Target, a tail assembly chaperone protein or one domain of it: MTKNLTLPSGKTATIRDGKGKDLLQAQIKAKNSEEIPYALIAELCEIEGQNLVYEDILEMDLSDVIALQAEISGKFPQSLTAKA

Starting antibody Fv: VH: QVQLQQSDAELVKPGASVKISCKASGYTFTGNAMHWAKQKPEQGLEWIGYIKTKYGSAKYNEKFKGKATLTADKSSSTAYMQLNSLTSEDSAVYFCKRGYHGHWGQGTTLTVSS VL: DIQMTQSPASLSVSVGETVTITCRASENIGNQVAWYQQKQGKSPQLLVYAAKNLADGVPSRFSGSGSGTQYSLKINSLQSEDFGSYYCQHLYTEPPTFGGGTRLEIK

The predicted pose of the binder on its target:
């Protein structure tokens, strides 16, 4: 299942439901545990229909990143976002 | 200035195929997927699908799987839609559009007539 | 698929009147609604995105509202250039379906 969200910048994000393999990929790609939530965003989200890599998120508007984090956190408990 | 320039109107016979082009300018072509929509005269709009212009993969409305094939050429900033096995039900104006609600092309009228 | 039921299908009104067009979604679409204007023989043009945000260059007489399953486009003080067709579209899930359209004609 995918769902679209309009970000504060006006861009459309497409967010899919994740599986355990998405968390594993985020953990593999993140340089440290603090980056896992951003790597997970990149696994689960597309911006304007295009895939993300987690480094792309470093260049995104802060308000957009916060909105994506909130949406993904709403799918999982806060303590699991860095691992999920 | 964003522009999406579509190819000219087509008149074709049933059973044929057609390839409609959509040339983009004024923005980074690979920054947005290119969407396609169908509009029959005096009727509503239908979403056909989109092509991820950066990666070349496409997503389709189930109603158009097998009918439409979406491709993109990054070197020319051009998206394409091929429509196969044409019937009179395919007669419509077809639009490309930038992303989910961005700029629209001017439309390409397809007439399928014997 | 999410159905978008747009009403009215057509409307005859005079310049200066206020018009409201509605779309009802078959399920909650989280404000992920766009509104388009299409003049005869032209392509659609975005008016409103995310239910209430005006696109760049759209006059302030246009406004969007709603939440959940019920959404509206309002045109205050209708101008002669506002006649044409209007469409809603949900952008919540795939396929992002359109409403059936509203033809706005001069009385």
């Amino acid at each position: 299942m995918t769902k679209n969200l309009t970000l504060p910048s006006g861009k459309t994000a497409t967010i899919r439901d994740g599986k355990g393999k998405d968390l594993l990929q985020a953990q593999i790609k993140a340089k440290n545990s603090e980056e896992i939530p951003y790597a997970l965003i990149a696994e689960l989200c597309e911006i304007e229909g295009q895939n993300l890599v987690y480094e792309d998120i470093l260049e995104m508007d802060l308000s957009d990143v916060i909105a994506l984090q909130a949406e993904i956190s709403g799918k999982f408990p806060q303590s699991l976002t860095a691992k999920a | 200035q964003v522009q999406l320039q579509q190819s000219d109107a087509e008149l074709v016979k049933p059973g044929a195929s057609v390839k409609i082009s959509c040339k983009a300018s004024g923005y980074t072509f690979t920054g947005n997927a290119m969407h396609w929509a169908k509009q029959k005269p005096e009727q509503g709009l239908e979403w056909i699908g989109y092509i991820k212009t950066k990666y070349g993969s496409a997503k389709y409305n189930e109603k158009f799987k097998g009918k439409a094939t979406l491709t993109a050429d990054k070197s020319s900033s051009t998206a394409y839609m091929q429509l196969n096995s044409l019937t009179s039900e395919d007669s419509a104006v077809y639009f490309c559009k930038r992303g989910y609600h961005g700029h629209w092309g001017q439309g390409t009228t397809l007439t399928v007539s014997s | 698929d999410i159905q978008m039921t747009q009403s009215p299908a057509s409307l005859s009104v005079s310049v200066g009147e206020t018009v409201t067009i509605t779309c009802r979604a078959s399920e909650n679409i989280g404000n992920q609604v766009a509104w388009y204007q299409q003049k005869q023989g032209k392509s659609p043009q975005l008016l409103v995105y995310a239910a209430k945000n005006l696109a760049d260059g759209v006059p302030s007489r246009f406004s969007g509202s709603g939440s959940g399953t019920q959404y509206s486009l309002k045109i205050n003080s209708l101008q002669s250039e506002d006649f044409g067709s209007y469409y809603c579209q949900h952008l919540y899930t795939e396929p992002p379906t359109f409403g059936g359209g509203t033809r706005l004609e001069i009385k």

The site is mostly strand, covering target residues T2 to T6, G10 to T12, T14, E46 and I47. It also includes the loop from E48 to N51 and the helical residue D56. In the starting model, the heavy chain mainly faces the loop, while the light chain lies along K3 to T6. Each chain is numbered sequentially, not by an antibody scheme.

All structures and binding effects described here are computed predictions, not measurements. Each mutant is compared with the parent sequence, the best design up to that point.

## Heavy-chain H101N and light-chain Q32F

Combining H101N in CDR-H3 with Q32F in CDR-L1 reduces predicted binding. Heavy-chain H101 only grazes target G10 and T12, but light-chain Q32 lies against N4 and L5 and hydrogen-bonds to the backbone and side chain of T6. Phenylalanine cannot make those bonds, a plausible cost, though the mutant has no reliable pose and the mutations are not separated.

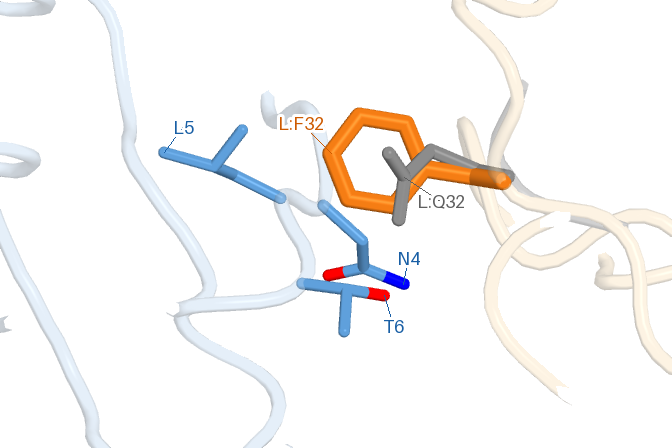
Light-chain Q32F, overlaid on the parent pose near target N4, L5 and T6, with the old side chain gray, the new one orange and target residues blue. The close-ups each come from a single predicted structure, whose polar contacts are dashed; the text follows the consensus of the predictions, so the two can differ.

## Heavy-chain K52S

With K52S in CDR-H2, the modelled interaction gets weaker. The lysine forms a salt bridge with target E46, touches G49 and hydrogen-bonds to N51. Serine probably lacks both the reach and the charge for this job, although the mutant cannot be placed with confidence.

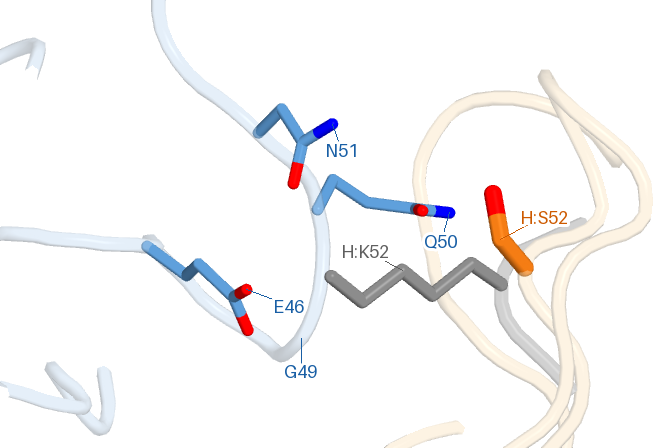
Heavy-chain K52S, overlaid on the parent pose near target E46, G49, Q50 and N51.

## Heavy-chain F29L and light-chain Y49Q

The mutant carrying F29L in CDR-H1 and Y49Q in the light-chain framework is inferior by the score. Heavy-chain F29 hardly reaches target Q50, while light-chain Y49 rests against T6. Removing either ring could matter, by disturbing the heavy-chain loop or uncovering T6, but no trustworthy pose emerges to decide.

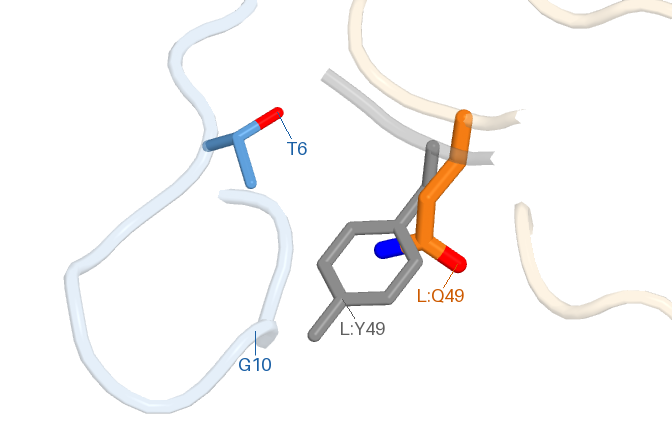
Light-chain Y49Q, with target T6 and G10.

## Heavy-chain T53F

Predicted binding is reduced by T53F in CDR-H2. The threonine hydrogen-bonds to target Q50, and phenylalanine replaces its hydroxyl with a bulky nonpolar ring. The mutant's pose is uncertain, so a lost bond or crowding is only a likely explanation.

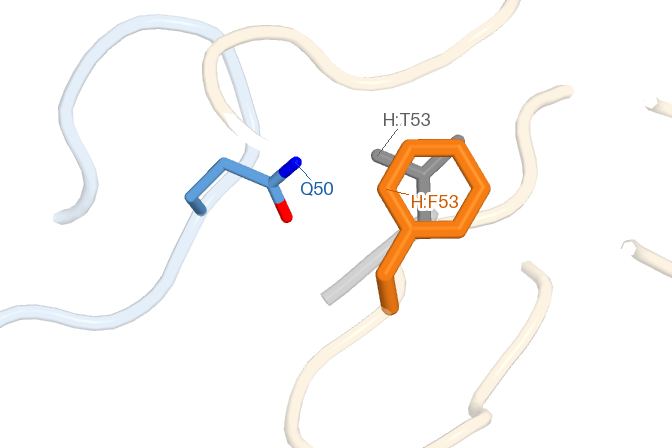
Heavy-chain T53F, overlaid on the parent pose near target Q50.

## Heavy-chain N32Y

N32Y in CDR-H1 makes the modelled interaction much stronger. The asparagine touches target E48 and hydrogen-bonds to it and, through backbone, to Q50. Tyrosine keeps only the packing against E48, but new contacts appear elsewhere in the heavy chain: Y50 meets target G49, Y100 makes a backbone hydrogen bond to E48, and H101 bonds to the G10 backbone. The ring may seat the whole chain better around the target loop. This mutant becomes the parent sequence.

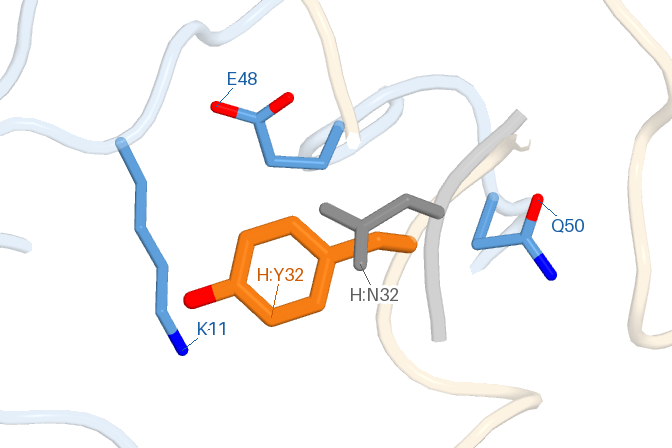
Heavy-chain N32Y, with target K11, E48 and Q50.

## Heavy-chain Y32F

Y32F, at the same position, leaves predicted binding essentially unchanged. Both rings lie against target E48, which suggests that the aromatic surface matters and the hydroxyl is dispensable. The parent sequence keeps tyrosine.

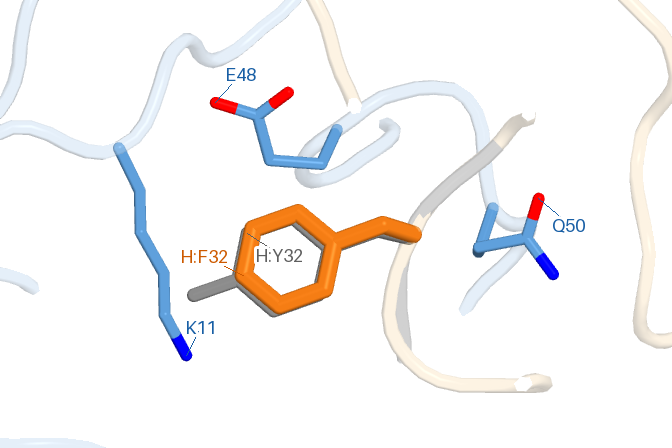
Heavy-chain Y32F, with target K11, E48 and Q50.

## Heavy-chain Y100N

The modelled interaction weakens with Y100N in CDR-H3. The tyrosine spans target N4, T12 and E48. Asparagine keeps the backbone bond to E48 and adds a hydrogen bond to T12, but now packs only against T12, and heavy-chain Y50 loses touch with G49. The new bond apparently cannot replace a broad ring.

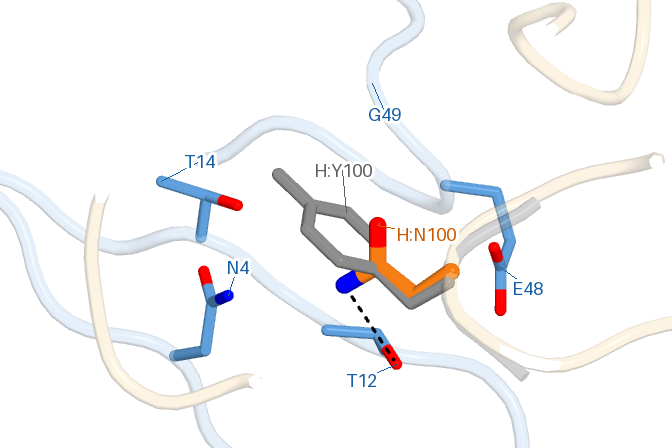
Heavy-chain Y100N, with target N4, T12, T14, E48 and G49.

## Heavy-chain K52A and K54M

Together, K52A and K54M in CDR-H2 greatly reduce predicted binding. In the parent sequence, these lysines form salt bridges with target E46 and D56 respectively, and K52 also contacts G49 and N51. Neither replacement is charged, and no dependable pose is found. Lost charge pairing is the likely cause, though the share due to K54M is unknown.

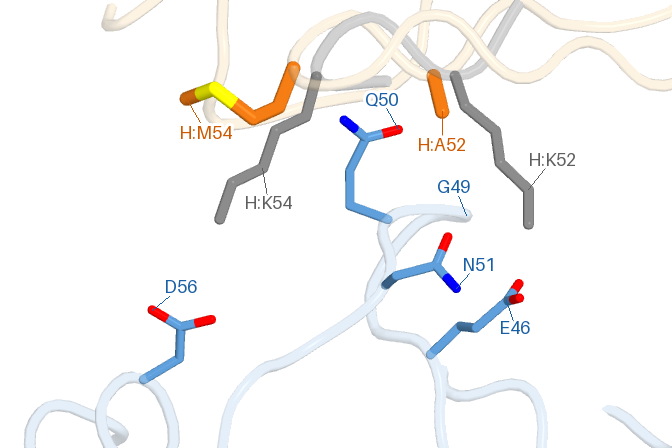
Heavy-chain K52A and K54M, overlaid on the parent pose near target E46, G49, Q50, N51 and D56.

## Heavy-chain Y55K

The Y55K mutant, also in CDR-H2, is superior by the score. Tyrosine rests against target N51, whereas lysine only brushes it, so the contacts do not explain the gain. Extra positive charge might suit this acidic part of the target, but no new salt bridge appears. Y55K joins the parent sequence.

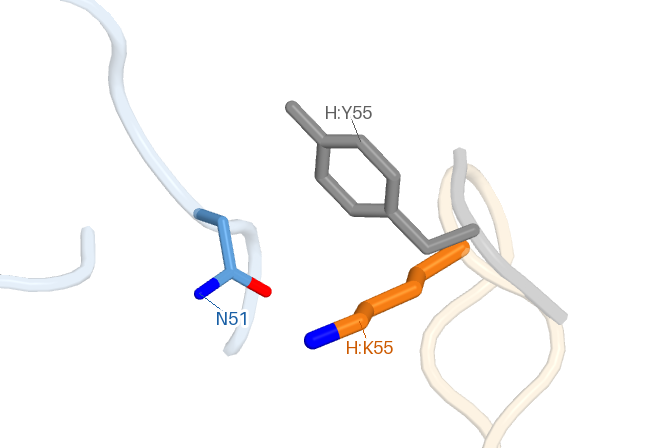
Heavy-chain Y55K, with target N51.

## Heavy-chain Y100F and light-chain Q32E

Predicted binding improves when Y100F in CDR-H3 is paired with Q32E in CDR-L1. Phenylalanine retains the packing against target N4 and T12 and the backbone bond to E48. It also leans on E48, as tyrosine does in an earlier model. Glutamate preserves the glutamine's contacts with N4, L5 and T6, hydrogen bonds included, and adds packing against T6.

Elsewhere, light-chain T93 gains a bond to the target's T2 backbone, and heavy-chain K52 loses contact with G49. Both mutations roughly conserve shape and may refine the fit, but neither can be credited alone. Both enter the parent sequence.

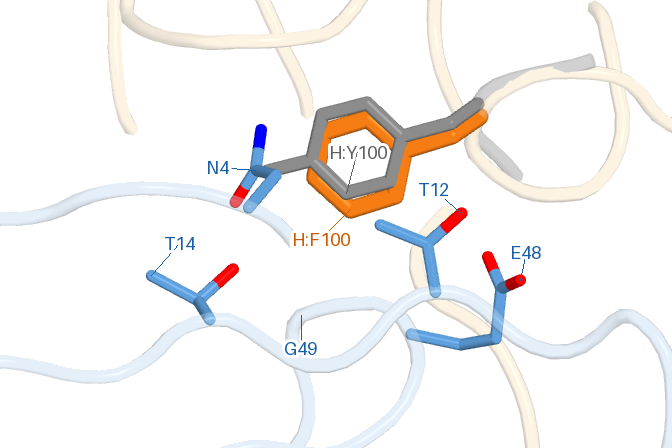
Heavy-chain Y100F, with target N4, T12, T14, E48 and G49.

## Heavy-chain G99E

With G99E in CDR-H3, the modelled interaction gets far weaker. The glycine just reaches target E48, and glutamate finds no stable partner. Heavy-chain A33 loses its backbone bonds to E48 and Q50, and heavy-chain Y50 leaves G49. New bonds from heavy-chain G31 to Q50 and H101 to E48 do not compensate. Added bulk, or negative charge near E48, probably shifts the target loop out of its seat.

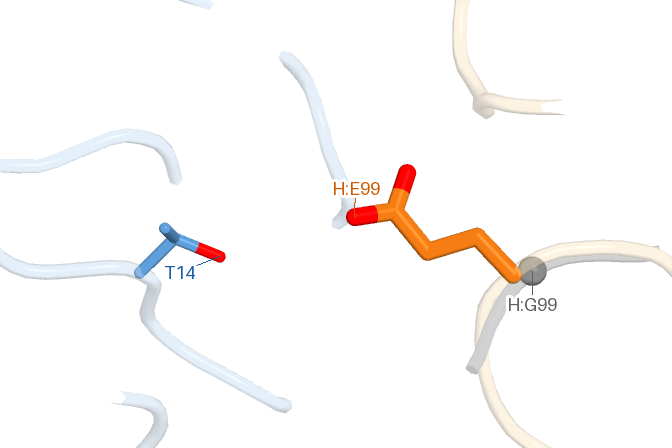
Heavy-chain G99E near target T14, with the parent binder overlaid on the mutant's pose.

## Heavy-chain Y50D

Y50D in CDR-H2 is inferior by the score. The tyrosine covers target G49, whose lack of a side chain lets a ring approach closely, while aspartate makes no lasting contact. Heavy-chain K52 also trades its bond with N51 for one to the G49 backbone. A short acid near target E46 seems a poor substitute for the ring.

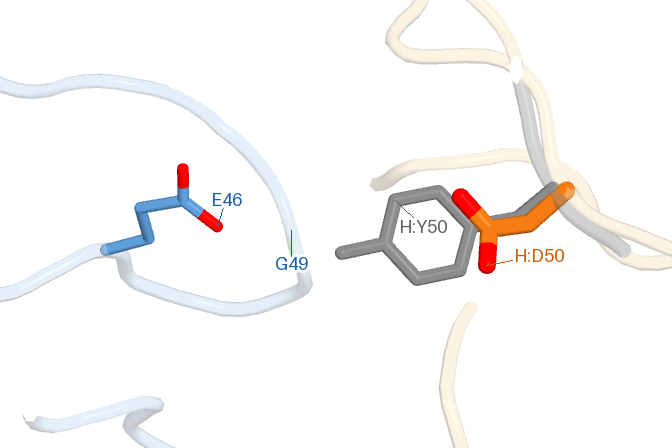
Heavy-chain Y50D, with target E46 and G49.

## Heavy-chain A33K

A33K in CDR-H1 sharply reduces predicted binding. The alanine touches target G49 and makes backbone hydrogen bonds with E48 and Q50. Lysine lies against E48 and G49 but loses those bonds and forms no salt bridge. In the heavy chain, Y50 also loses G49, K52 loses N51, and T53 loses its backbone bond to Q50, although H101 gains a bond to T6. The long side chain probably prevents the backbones from meeting.

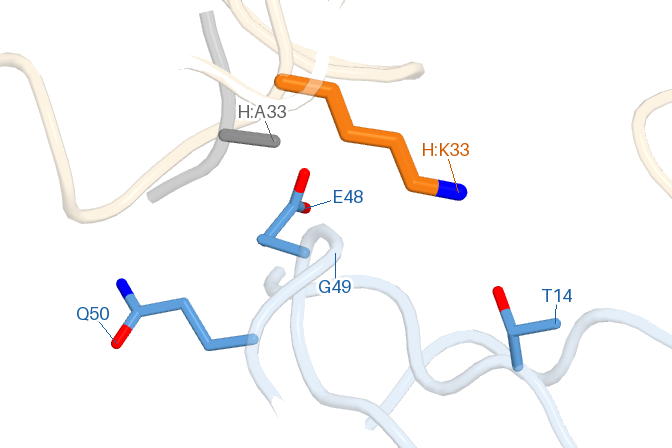
Heavy-chain A33K, with target T14, E48, G49 and Q50.

## Light-chain L91N

Predicted binding stays about the same with L91N in CDR-L3. Leucine and asparagine both make a backbone hydrogen bond to target N4, which may explain the tolerance. Heavy-chain H101 gains a bond to T12, while light-chain T93 loses its bond to T2. The parent sequence keeps leucine.

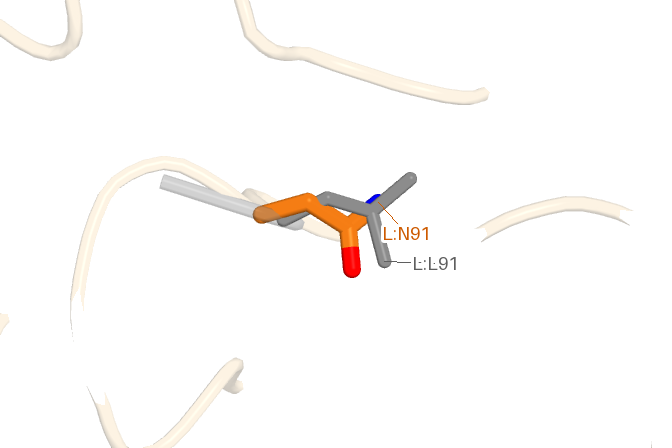
Light-chain L91N, with no target residue close enough to be drawn.

## Light-chain Y49W and T93W

Y49W in the framework plus T93W in CDR-L3 weakens the modelled interaction. Light-chain W49 keeps the tyrosine's contact with target T6 and extends to G10. Light-chain W93 spreads over M1, T2 and K3 but gives up the threonine's bond to the T2 backbone, and heavy-chain K52 loses its bond to N51. The wider coverage may not repay the lost bonds, though either mutation could be responsible.

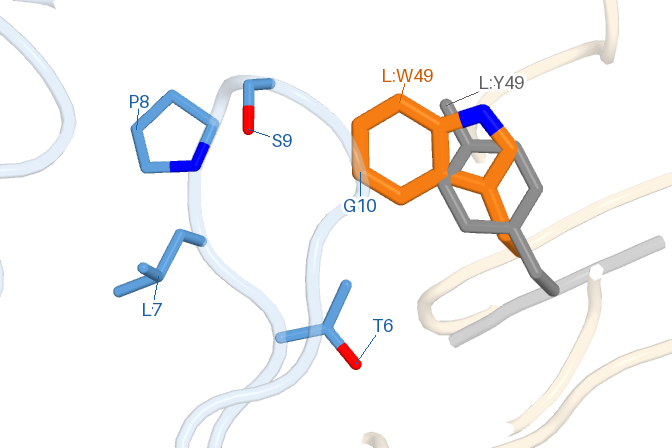
Light-chain Y49W, with target T6, L7, P8, S9 and G10.

## Light-chain E32T

Predicted binding is reduced with E32T in CDR-L1. Glutamate runs along target N4, L5 and T6 and hydrogen-bonds to T6. Threonine only skims N4 and T6, and light-chain Y49 loses its T6 contact too. Since glutamine also makes the bonds, reach probably matters more here than charge.

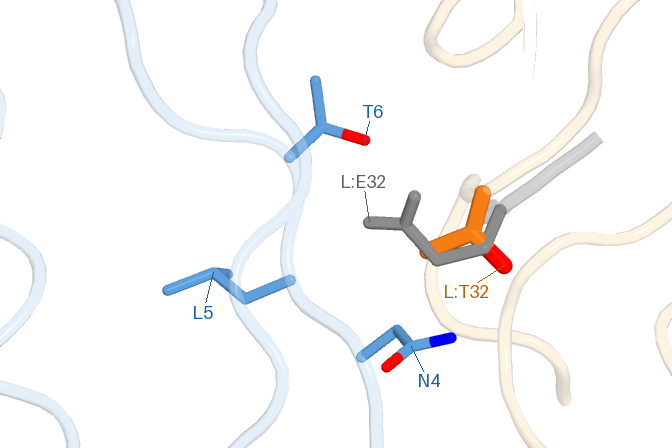
Light-chain E32T, with target N4, L5 and T6.

## Heavy-chain F100Y and light-chain L91I

The mutant combining F100Y in CDR-H3 with L91I in CDR-L3 is inferior by the score. The restored tyrosine still covers target N4 and T12 but loses the packing and backbone bond to E48. Isoleucine keeps the backbone bond to N4 and adds contact with T12. Bonds from heavy-chain K52 to N51, heavy-chain H101 to G10 and light-chain T93 to T2 all disappear. Tyrosine makes the E48 bond in earlier models, so its hydroxyl alone cannot be blamed, and the branched isoleucine may contribute.

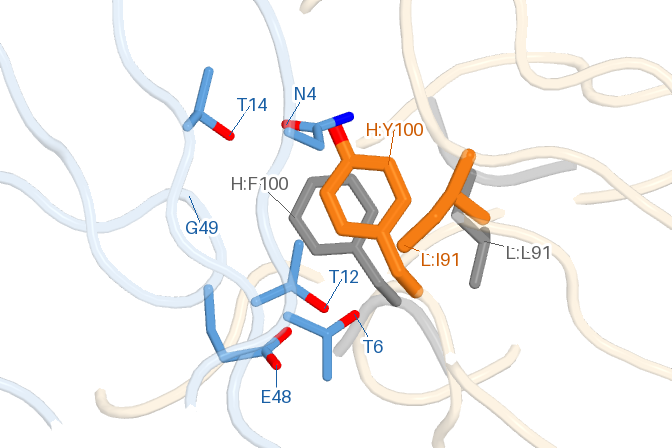
Heavy-chain F100Y and light-chain L91I, with target N4, T6, T12, T14, E48 and G49.

## The final design

The best design carries heavy-chain N32Y, Y55K and Y100F and light-chain Q32E. Its predicted binding is far better than at the start, and its interface is modelled with confidence.

Final sequence: VH: QVQLQQSDAELVKPGASVKISCKASGYTFTGYAMHWAKQKPEQGLEWIGYIKTKKGSAKYNEKFKGKATLTADKSSSTAYMQLNSLTSEDSAVYFCKRGFHGHWGQGTTLTVSS VL: DIQMTQSPASLSVSVGETVTITCRASENIGNEVAWYQQKQGKSPQLLVYAAKNLADGVPSRFSGSGSGTQYSLKINSLQSEDFGSYYCQHLYTEPPTFGGGTRLEIK

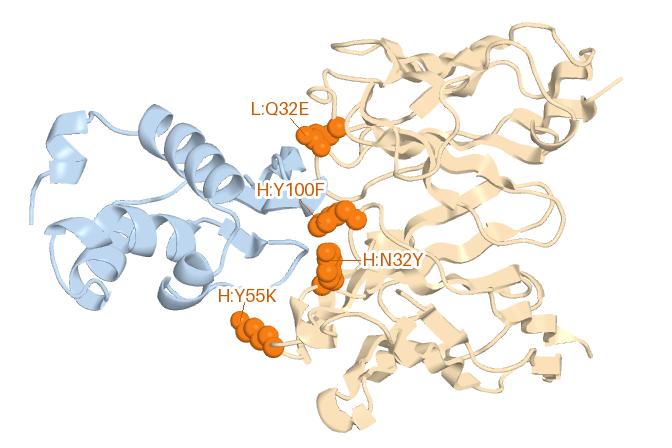
The final complex, with the target pale blue, the binder pale orange and the side chains that differ from the start as orange spheres.

## What this target wants

Around the target's E48 to N51 loop, the predictions favor aromatic rings framing a close backbone fit. Heavy-chain position 32 takes tyrosine or phenylalanine against E48, Y50 covers G49, and a ring at 100 spans N4, T12 and E48. Heavy-chain A33 and G99 are best left small. Beside them, heavy-chain K52 pairs with target E46 and T53 bonds to Q50. Heavy-chain K54 pairs with D56, though it is never tested alone, and lysine is preferred to tyrosine at 55 for unclear reasons.

Along the target's first strand, the predictions favor a long polar side chain at light-chain 32 to bond with T6. Light-chain Y49 and A50 lie against T6, while light-chain positions 91 to 93 hydrogen-bond to T2 through N4, largely through backbone. Light-chain 91 accepts leucine or asparagine.

The models argue against long charged side chains at heavy-chain 33 and 99, short polar ones in place of the heavy-chain rings at 32, 50 and 100, and loss of the lysine at heavy-chain 52. They also disfavor a bulky ring at heavy-chain 53, a short side chain at light-chain 32, and added contact area that comes at the cost of the existing hydrogen bonds.